The site on this bacterial thioesterase domain-containing protein posed a problem of mixed chemistry. Small nonpolar side chains lay among acidic and basic ones on a mostly helical surface beside a strand, so a binder had to cover the greasy patches without leaving buried charges unpaired.

Target sequence: MDFEAEIEIEIPFYDVDLAGIVWHGNYVKYFEVARCVLLDKLNYNYIDMKESGFFWPVIDIRLRYVNPAKFKQKISVRAAIKEWENRLKINYLIVDTETGNRLIRGYSVQVAVDIMSGEMLFASPPILFEKLGLKAP

Starting nanobody (VHH) sequence: QLQLVESGGGLVQAGGSMRLSCAASRNIYYMFVGWHRQAPGKQRELVAKILLGVIVYADSVKGRFTISRDNTKNTVYLQMNSLKVEDTAVYYCAALDFLRRAWYWGQGTQVTVSS

All structures and effects on binding reported here were computed by a prediction model, and none was measured in a laboratory. Residues are numbered sequentially along each chain, not by an antibody scheme. Each variant was made from and compared with the reference, meaning the best design so far, initially the starting nanobody.

## Variant 1: Y30H

The predicted effect of Y30H on binding was strongly negative, and the swap was dropped. The binder's Y30, in CDR1, had nestled against target I9, K29, Y30 and V33 while hydrogen bonding to D15. With histidine, no reliable complex emerged. Its smaller, more polar ring probably could not supply both the packing and the reach.

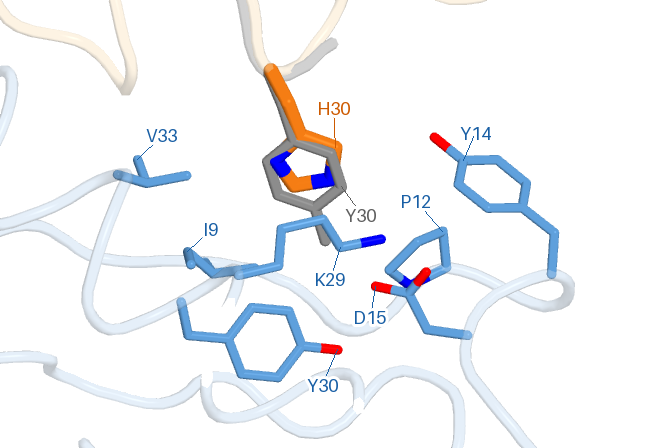
Y30H laid onto the reference pose, with the old side chain gray, the new one orange and target residues, including I9, D15 and V33, blue. Each close-up shows one of several predicted models, with close polar atoms joined by dashes; the discussion ignores those that don't recur across predictions.

## Variant 2: L52F

Once L52F was made, the modelled interaction was severely undermined, so leucine stayed. This CDR2 residue had rested on I9 in the target's strand, whereas the variant could not be placed with confidence. Both side chains are nonpolar, which pointed to the ring's size or shape as the difficulty.

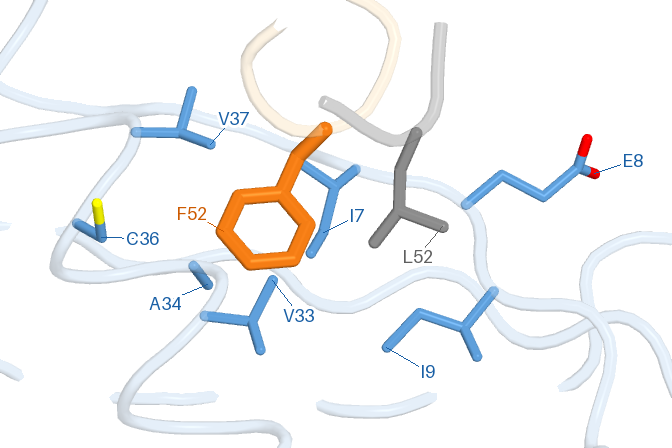
L52F overlaid on the reference pose near target I7, I9, V33 and V37.

## Variant 3: V54I

Predicted affinity for V54I was flagged as sharply down, and the reference stood. V54 in CDR2 had touched the target's helical V37. One added methylene left the binding mode uncertain, suggesting little spare room at that contact.

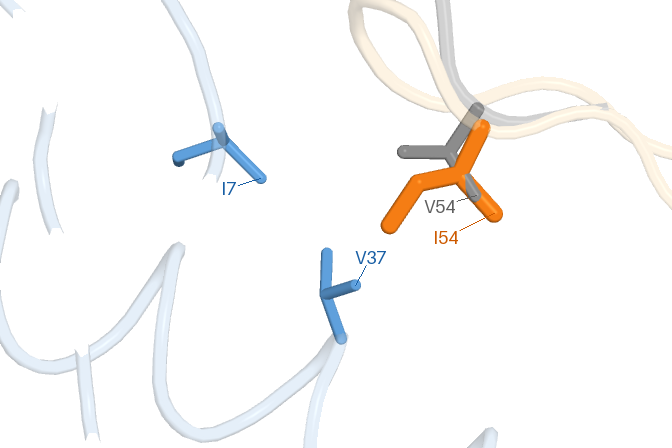
V54I laid onto the reference pose beside target I7 and V37.

## Variant 4: K49H

In this binder, K49H greatly reduced predicted binding and was not kept. K49 in CDR2 had formed a salt bridge with target D40, and the variant had no dependable pose. Histidine is shorter and mostly uncharged at neutral pH, so it was probably a poor partner for the carboxylate.

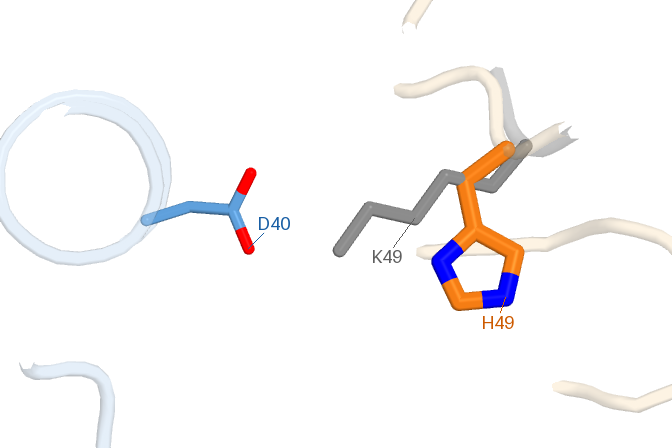
K49H superimposed on the reference pose with target D40.

## Variant 5: Y30L

The computed effect of Y30L was strongly negative, and tyrosine was retained. Leucine offered nonpolar surface for target I9 and V33, but neither a flat ring nor a hydroxyl for D15. No convincing complex formed, implying that hydrophobicity alone was insufficient at this CDR1 position.

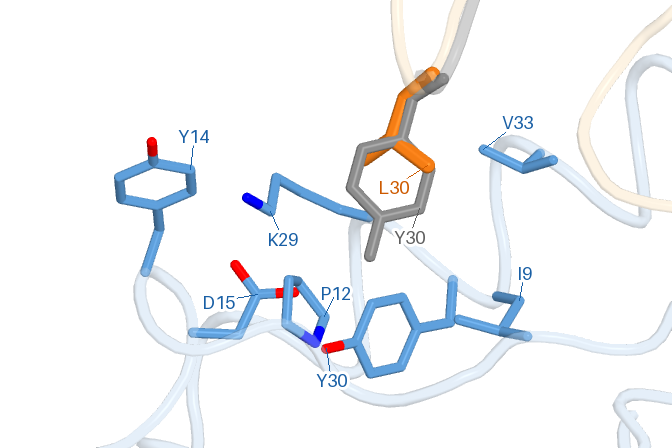
The binder's Y30L swap among target I9, D15, K29, Y30 and V33.

## Variant 6: Y29I

With Y29I in place, the predicted interaction was badly weakened, and the reference was unchanged. Y29 in CDR1 had lain against target P12 and hydrogen bonded to the backbone of E10. Aromatic rings pack well on proline, and isoleucine has neither a ring nor a polar group, which may explain why the variant's placement was unresolved.

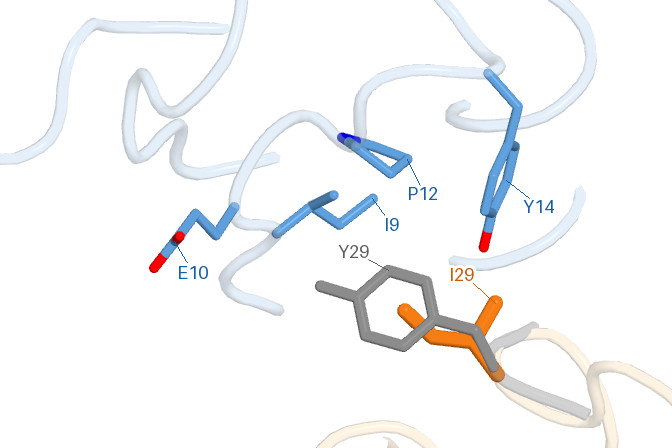
Y29I beside target I9, E10, P12 and Y14.

## Variant 7: V54G

V54G sent predicted affinity far down and was discarded. Glycine removed the side chain that had met target V37 and may also have loosened CDR2, and no trustworthy pose remained. Taken with V54I, this suggested a narrow size preference centred on valine.

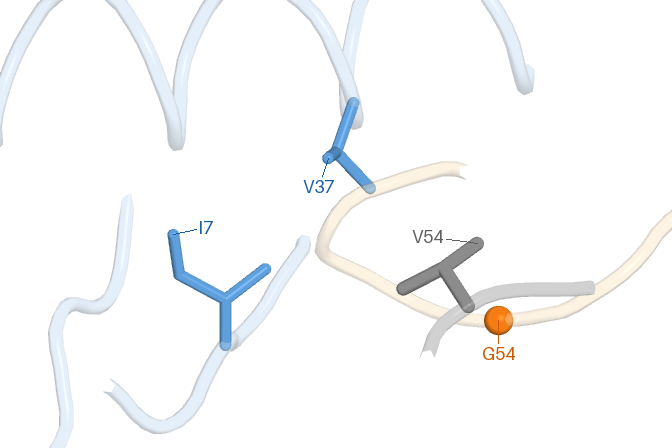
V54G overlaid on the reference pose near target I7 and V37.

## Variant 8: Y30F

Y30F sharply reduced this binder's modelled binding and was set aside. Phenylalanine kept the CDR1 ring and lacked only the hydroxyl, yet the complex could no longer be predicted reliably. This was the clearest indication that the hydrogen bond to target D15 mattered.

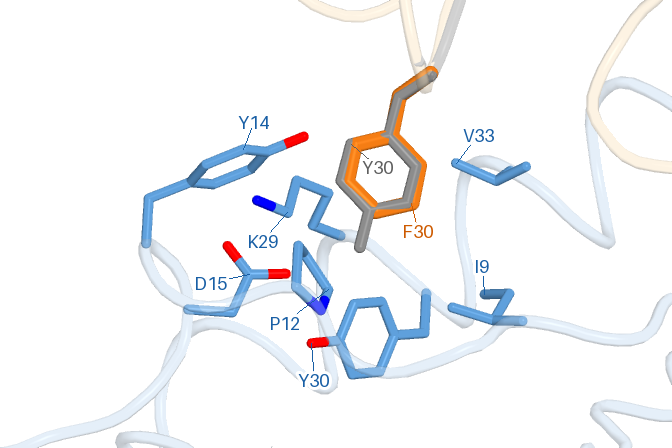
The binder's Y30F swap with target I9, D15, Y30 and V33.

## Variant 9: R101M

The predicted effect of R101M was about neutral, so arginine remained in the reference. R101 in CDR3 had paired with target E32 and leaned on Y46, while sitting close to the like charge of R35. Methionine kept only the Y46 contact, and the binder's F98 lost its own contact with that tyrosine. Relief from repulsion may have offset the missing salt bridge.

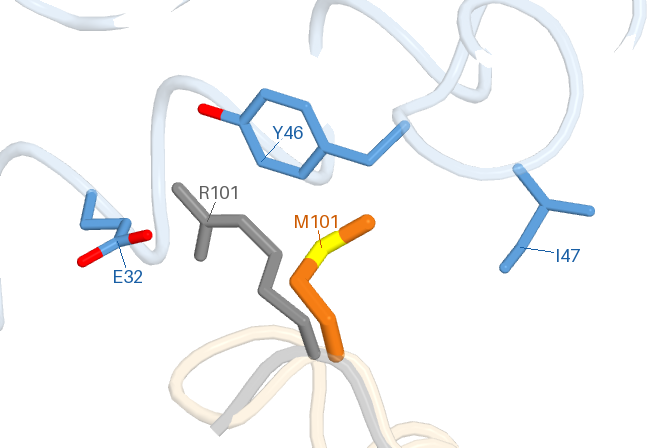
R101M near target E32, Y46 and I47.

## Variant 10: F98V

Once F98V was made, the modelled interaction was strengthened, and this variant became the reference. F98 in CDR3 had contacted target E32, V33, C36 and Y46. Valine held the three helical contacts and gave up Y46. A compact side chain may have sat more comfortably against the helix, although the contacts alone did not explain the gain.

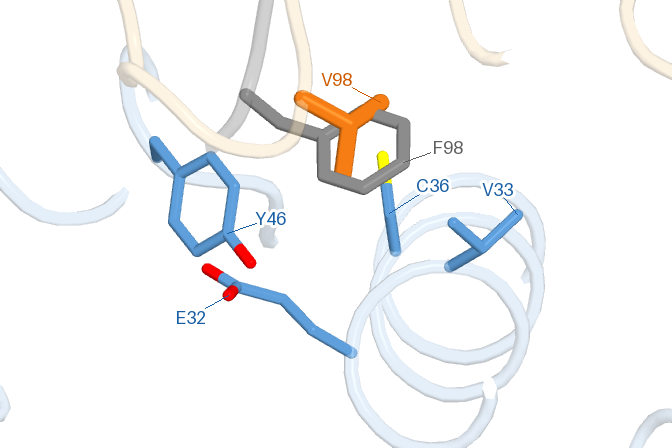
F98V with target E32, V33, C36 and Y46.

## Variant 11: K49N

Expected affinity for K49N was flagged as steeply down, and lysine stayed. Short, neutral asparagine could not reproduce the salt bridge from CDR2 to target D40, and the variant found no well-defined position. As with histidine, the likely cause was loss of charge, reach or both.

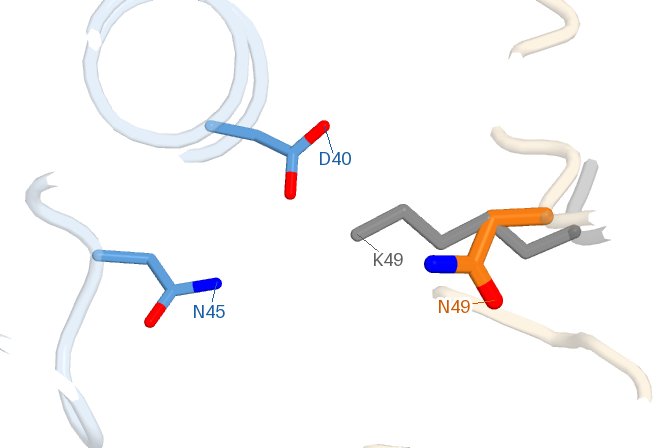
K49N laid onto the reference pose near target D40 and N45.

## Variant 12: L99F

In this binder, L99F greatly boosted predicted binding, making F98V+L99F the reference. Leucine at this CDR3 position had lain against target K29 and E32, and phenylalanine extended that contact to V33. The broader ring plausibly covered more of the helix, including the hydrocarbon stems of its charged residues.

Other contacts shifted too. The binder's L96 now met target Y46, and the backbone of V98 hydrogen bonded to the same tyrosine, while binder Y30 lost touch with target K29. Part of the gain may therefore have come from better seating of the whole loop.

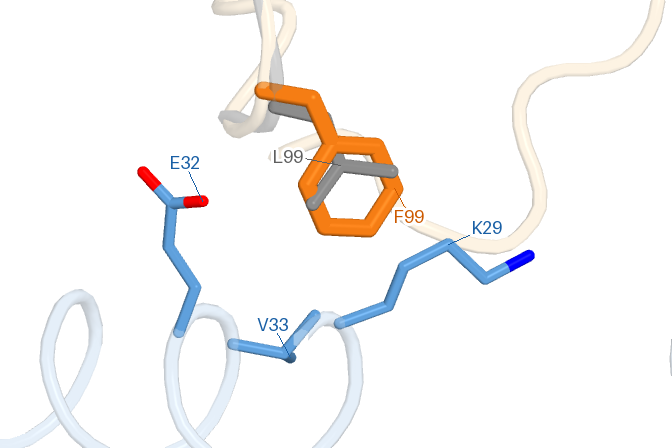
L99F against target K29, E32 and V33.

## Variant 13: L96R

The computed effect of L96R was strongly negative, and it was not carried forward. L96 in CDR3 had supplied nonpolar packing against target Y46, and the arginine variant gave no credible pose. A long, charged side chain was probably hard to accommodate there.

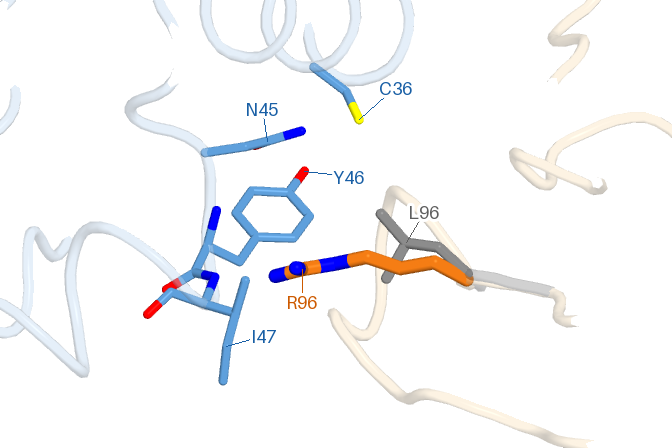
L96R superimposed on the reference pose near target C36, N45, Y46 and I47.

## Variant 14: Y29K

After Y29K, the predicted interaction was severely undermined, and the reference held. The CDR1 tyrosine had engaged target P12 and the E10 backbone, but with lysine the binder's placement became uncertain. A nonpolar and a charged replacement had now both fared poorly, consistent with a need for tyrosine's ring, its hydroxyl or both.

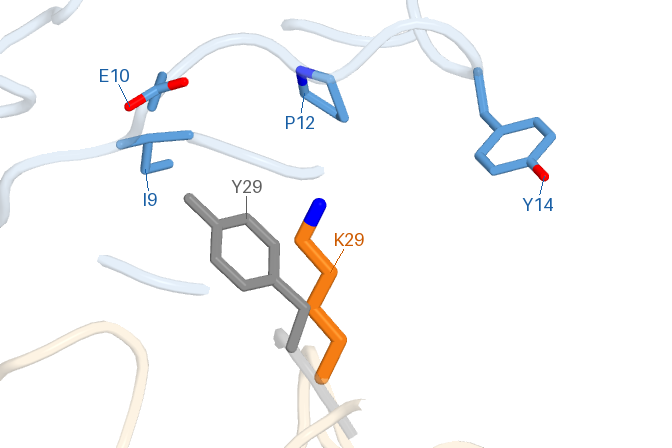
The binder's Y29K swap beside target I9, E10, P12 and Y14.

## Variant 15: R101N

Predicted affinity fell far with R101N, so arginine was kept. Its contacts from CDR3 to target E32 and Y46 gave way to an unresolved complex. Loss of the salt bridge seemed an incomplete explanation, since methionine had been tolerated, albeit in an earlier reference. Arginine and methionine both have a long stem to lay against Y46, and asparagine was probably too short and polar.

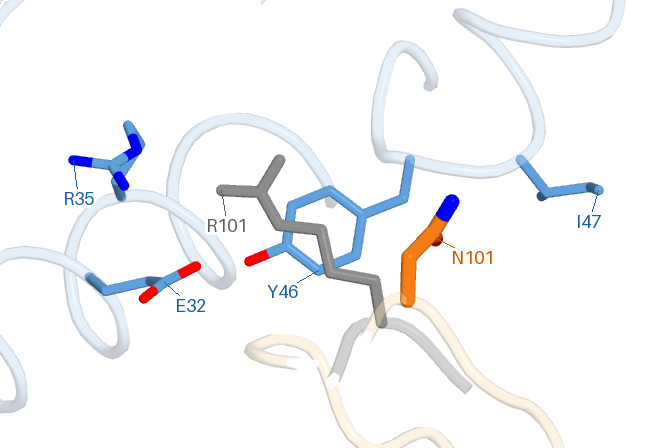
R101N overlaid on the reference pose with target E32, R35, Y46 and I47.

## Variant 16: F99S

F99S reduced this binder's modelled binding and was dropped. Where the CDR3 ring had covered target K29, E32 and V33, serine only grazed E32, and the hydrogen bond from the binder's V98 backbone to target Y46 disappeared. Binder Y30 and W103 regained contact with target K29 and I47, respectively, but apparently could not compensate. The result supported a large nonpolar side chain at position 99.

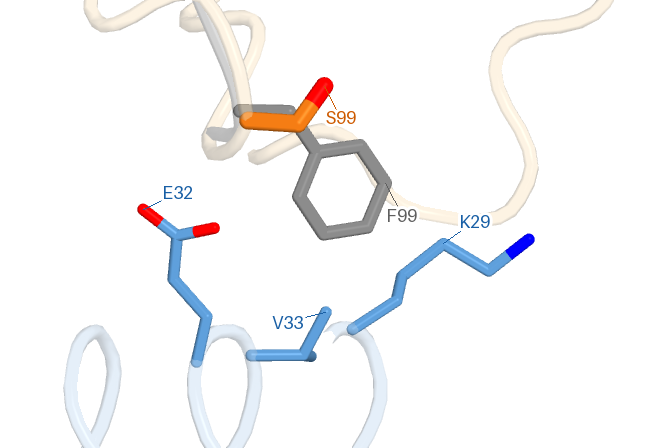
F99S near target K29, E32 and V33.

## Variant 17: L51Y

The predicted effect of L51Y was heavily negative, and leucine remained. L51 in CDR2 had spanned target V33 and V37, one helical turn apart. The tyrosine variant could not be positioned reliably, perhaps because its ring crowded the helix or its hydroxyl lacked a partner on this nonpolar patch.

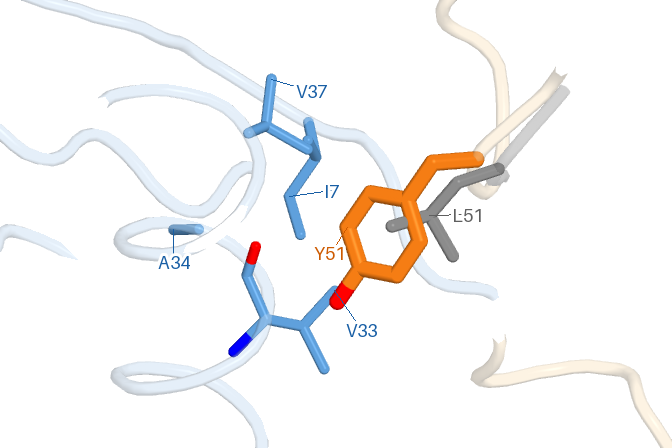
L51Y laid onto the reference pose beside target I7, V33, A34 and V37.

## Variant 18: W103Y

Once W103Y was made, the computed interaction was strengthened, and the swap was kept. In the reference, W103 of CDR3 had made no consistent contact with the target, whereas tyrosine settled against target I47. The smaller ring may have fitted more readily beside that loop.

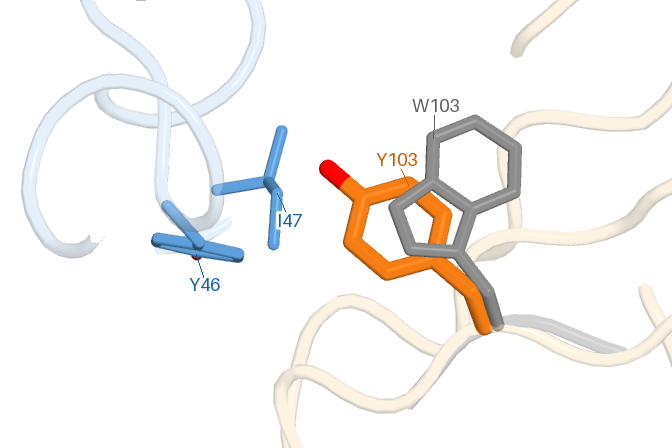
W103Y beside target Y46 and I47.

## The best design and what the target favored

The top-ranked design carried F98V+L99F+W103Y, all in CDR3. Its predicted binding was far better than that of the start, and its interface was modelled with confidence.

Final sequence: QLQLVESGGGLVQAGGSMRLSCAASRNIYYMFVGWHRQAPGKQRELVAKILLGVIVYADSVKGRFTISRDNTKNTVYLQMNSLKVEDTAVYYCAALDVFRRAYYWGQGTQVTVSS

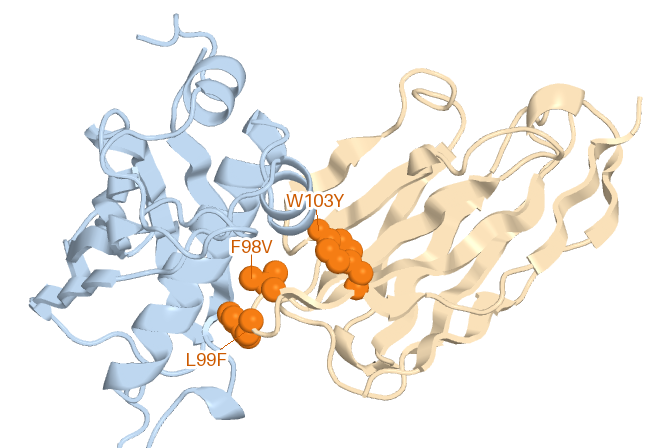
The whole final complex, with the target pale blue, the binder pale orange and the side chains changed by F98V+L99F+W103Y as orange spheres.

In CDR1 and CDR2, the predictions favored specific polar partners around closely fitted aliphatic residues. These were tyrosine at binder position 29 for target E10 and P12, tyrosine at 30 for D15 and the nearby nonpolar surface, and lysine at 49 for D40. Leucines at 51 and 52 and valine at 54 covered target I9, V33 and V37. Binder N27 and F32 also made contacts but were never varied.

In CDR3, the predictions favored a compact valine at 98 and a broad phenylalanine at 99 against the target helix, with leucine at 96 and tyrosine at 103 facing target Y46 and I47. Position 101 appeared to need a long side chain more than a charge.

The changes to avoid, by the same predictions, were replacing either of those CDR1 tyrosines, removing the charge at 49, putting aromatic rings at 51 or 52, resizing 54, introducing arginine at 96, and placing short polar residues at 99 or 101.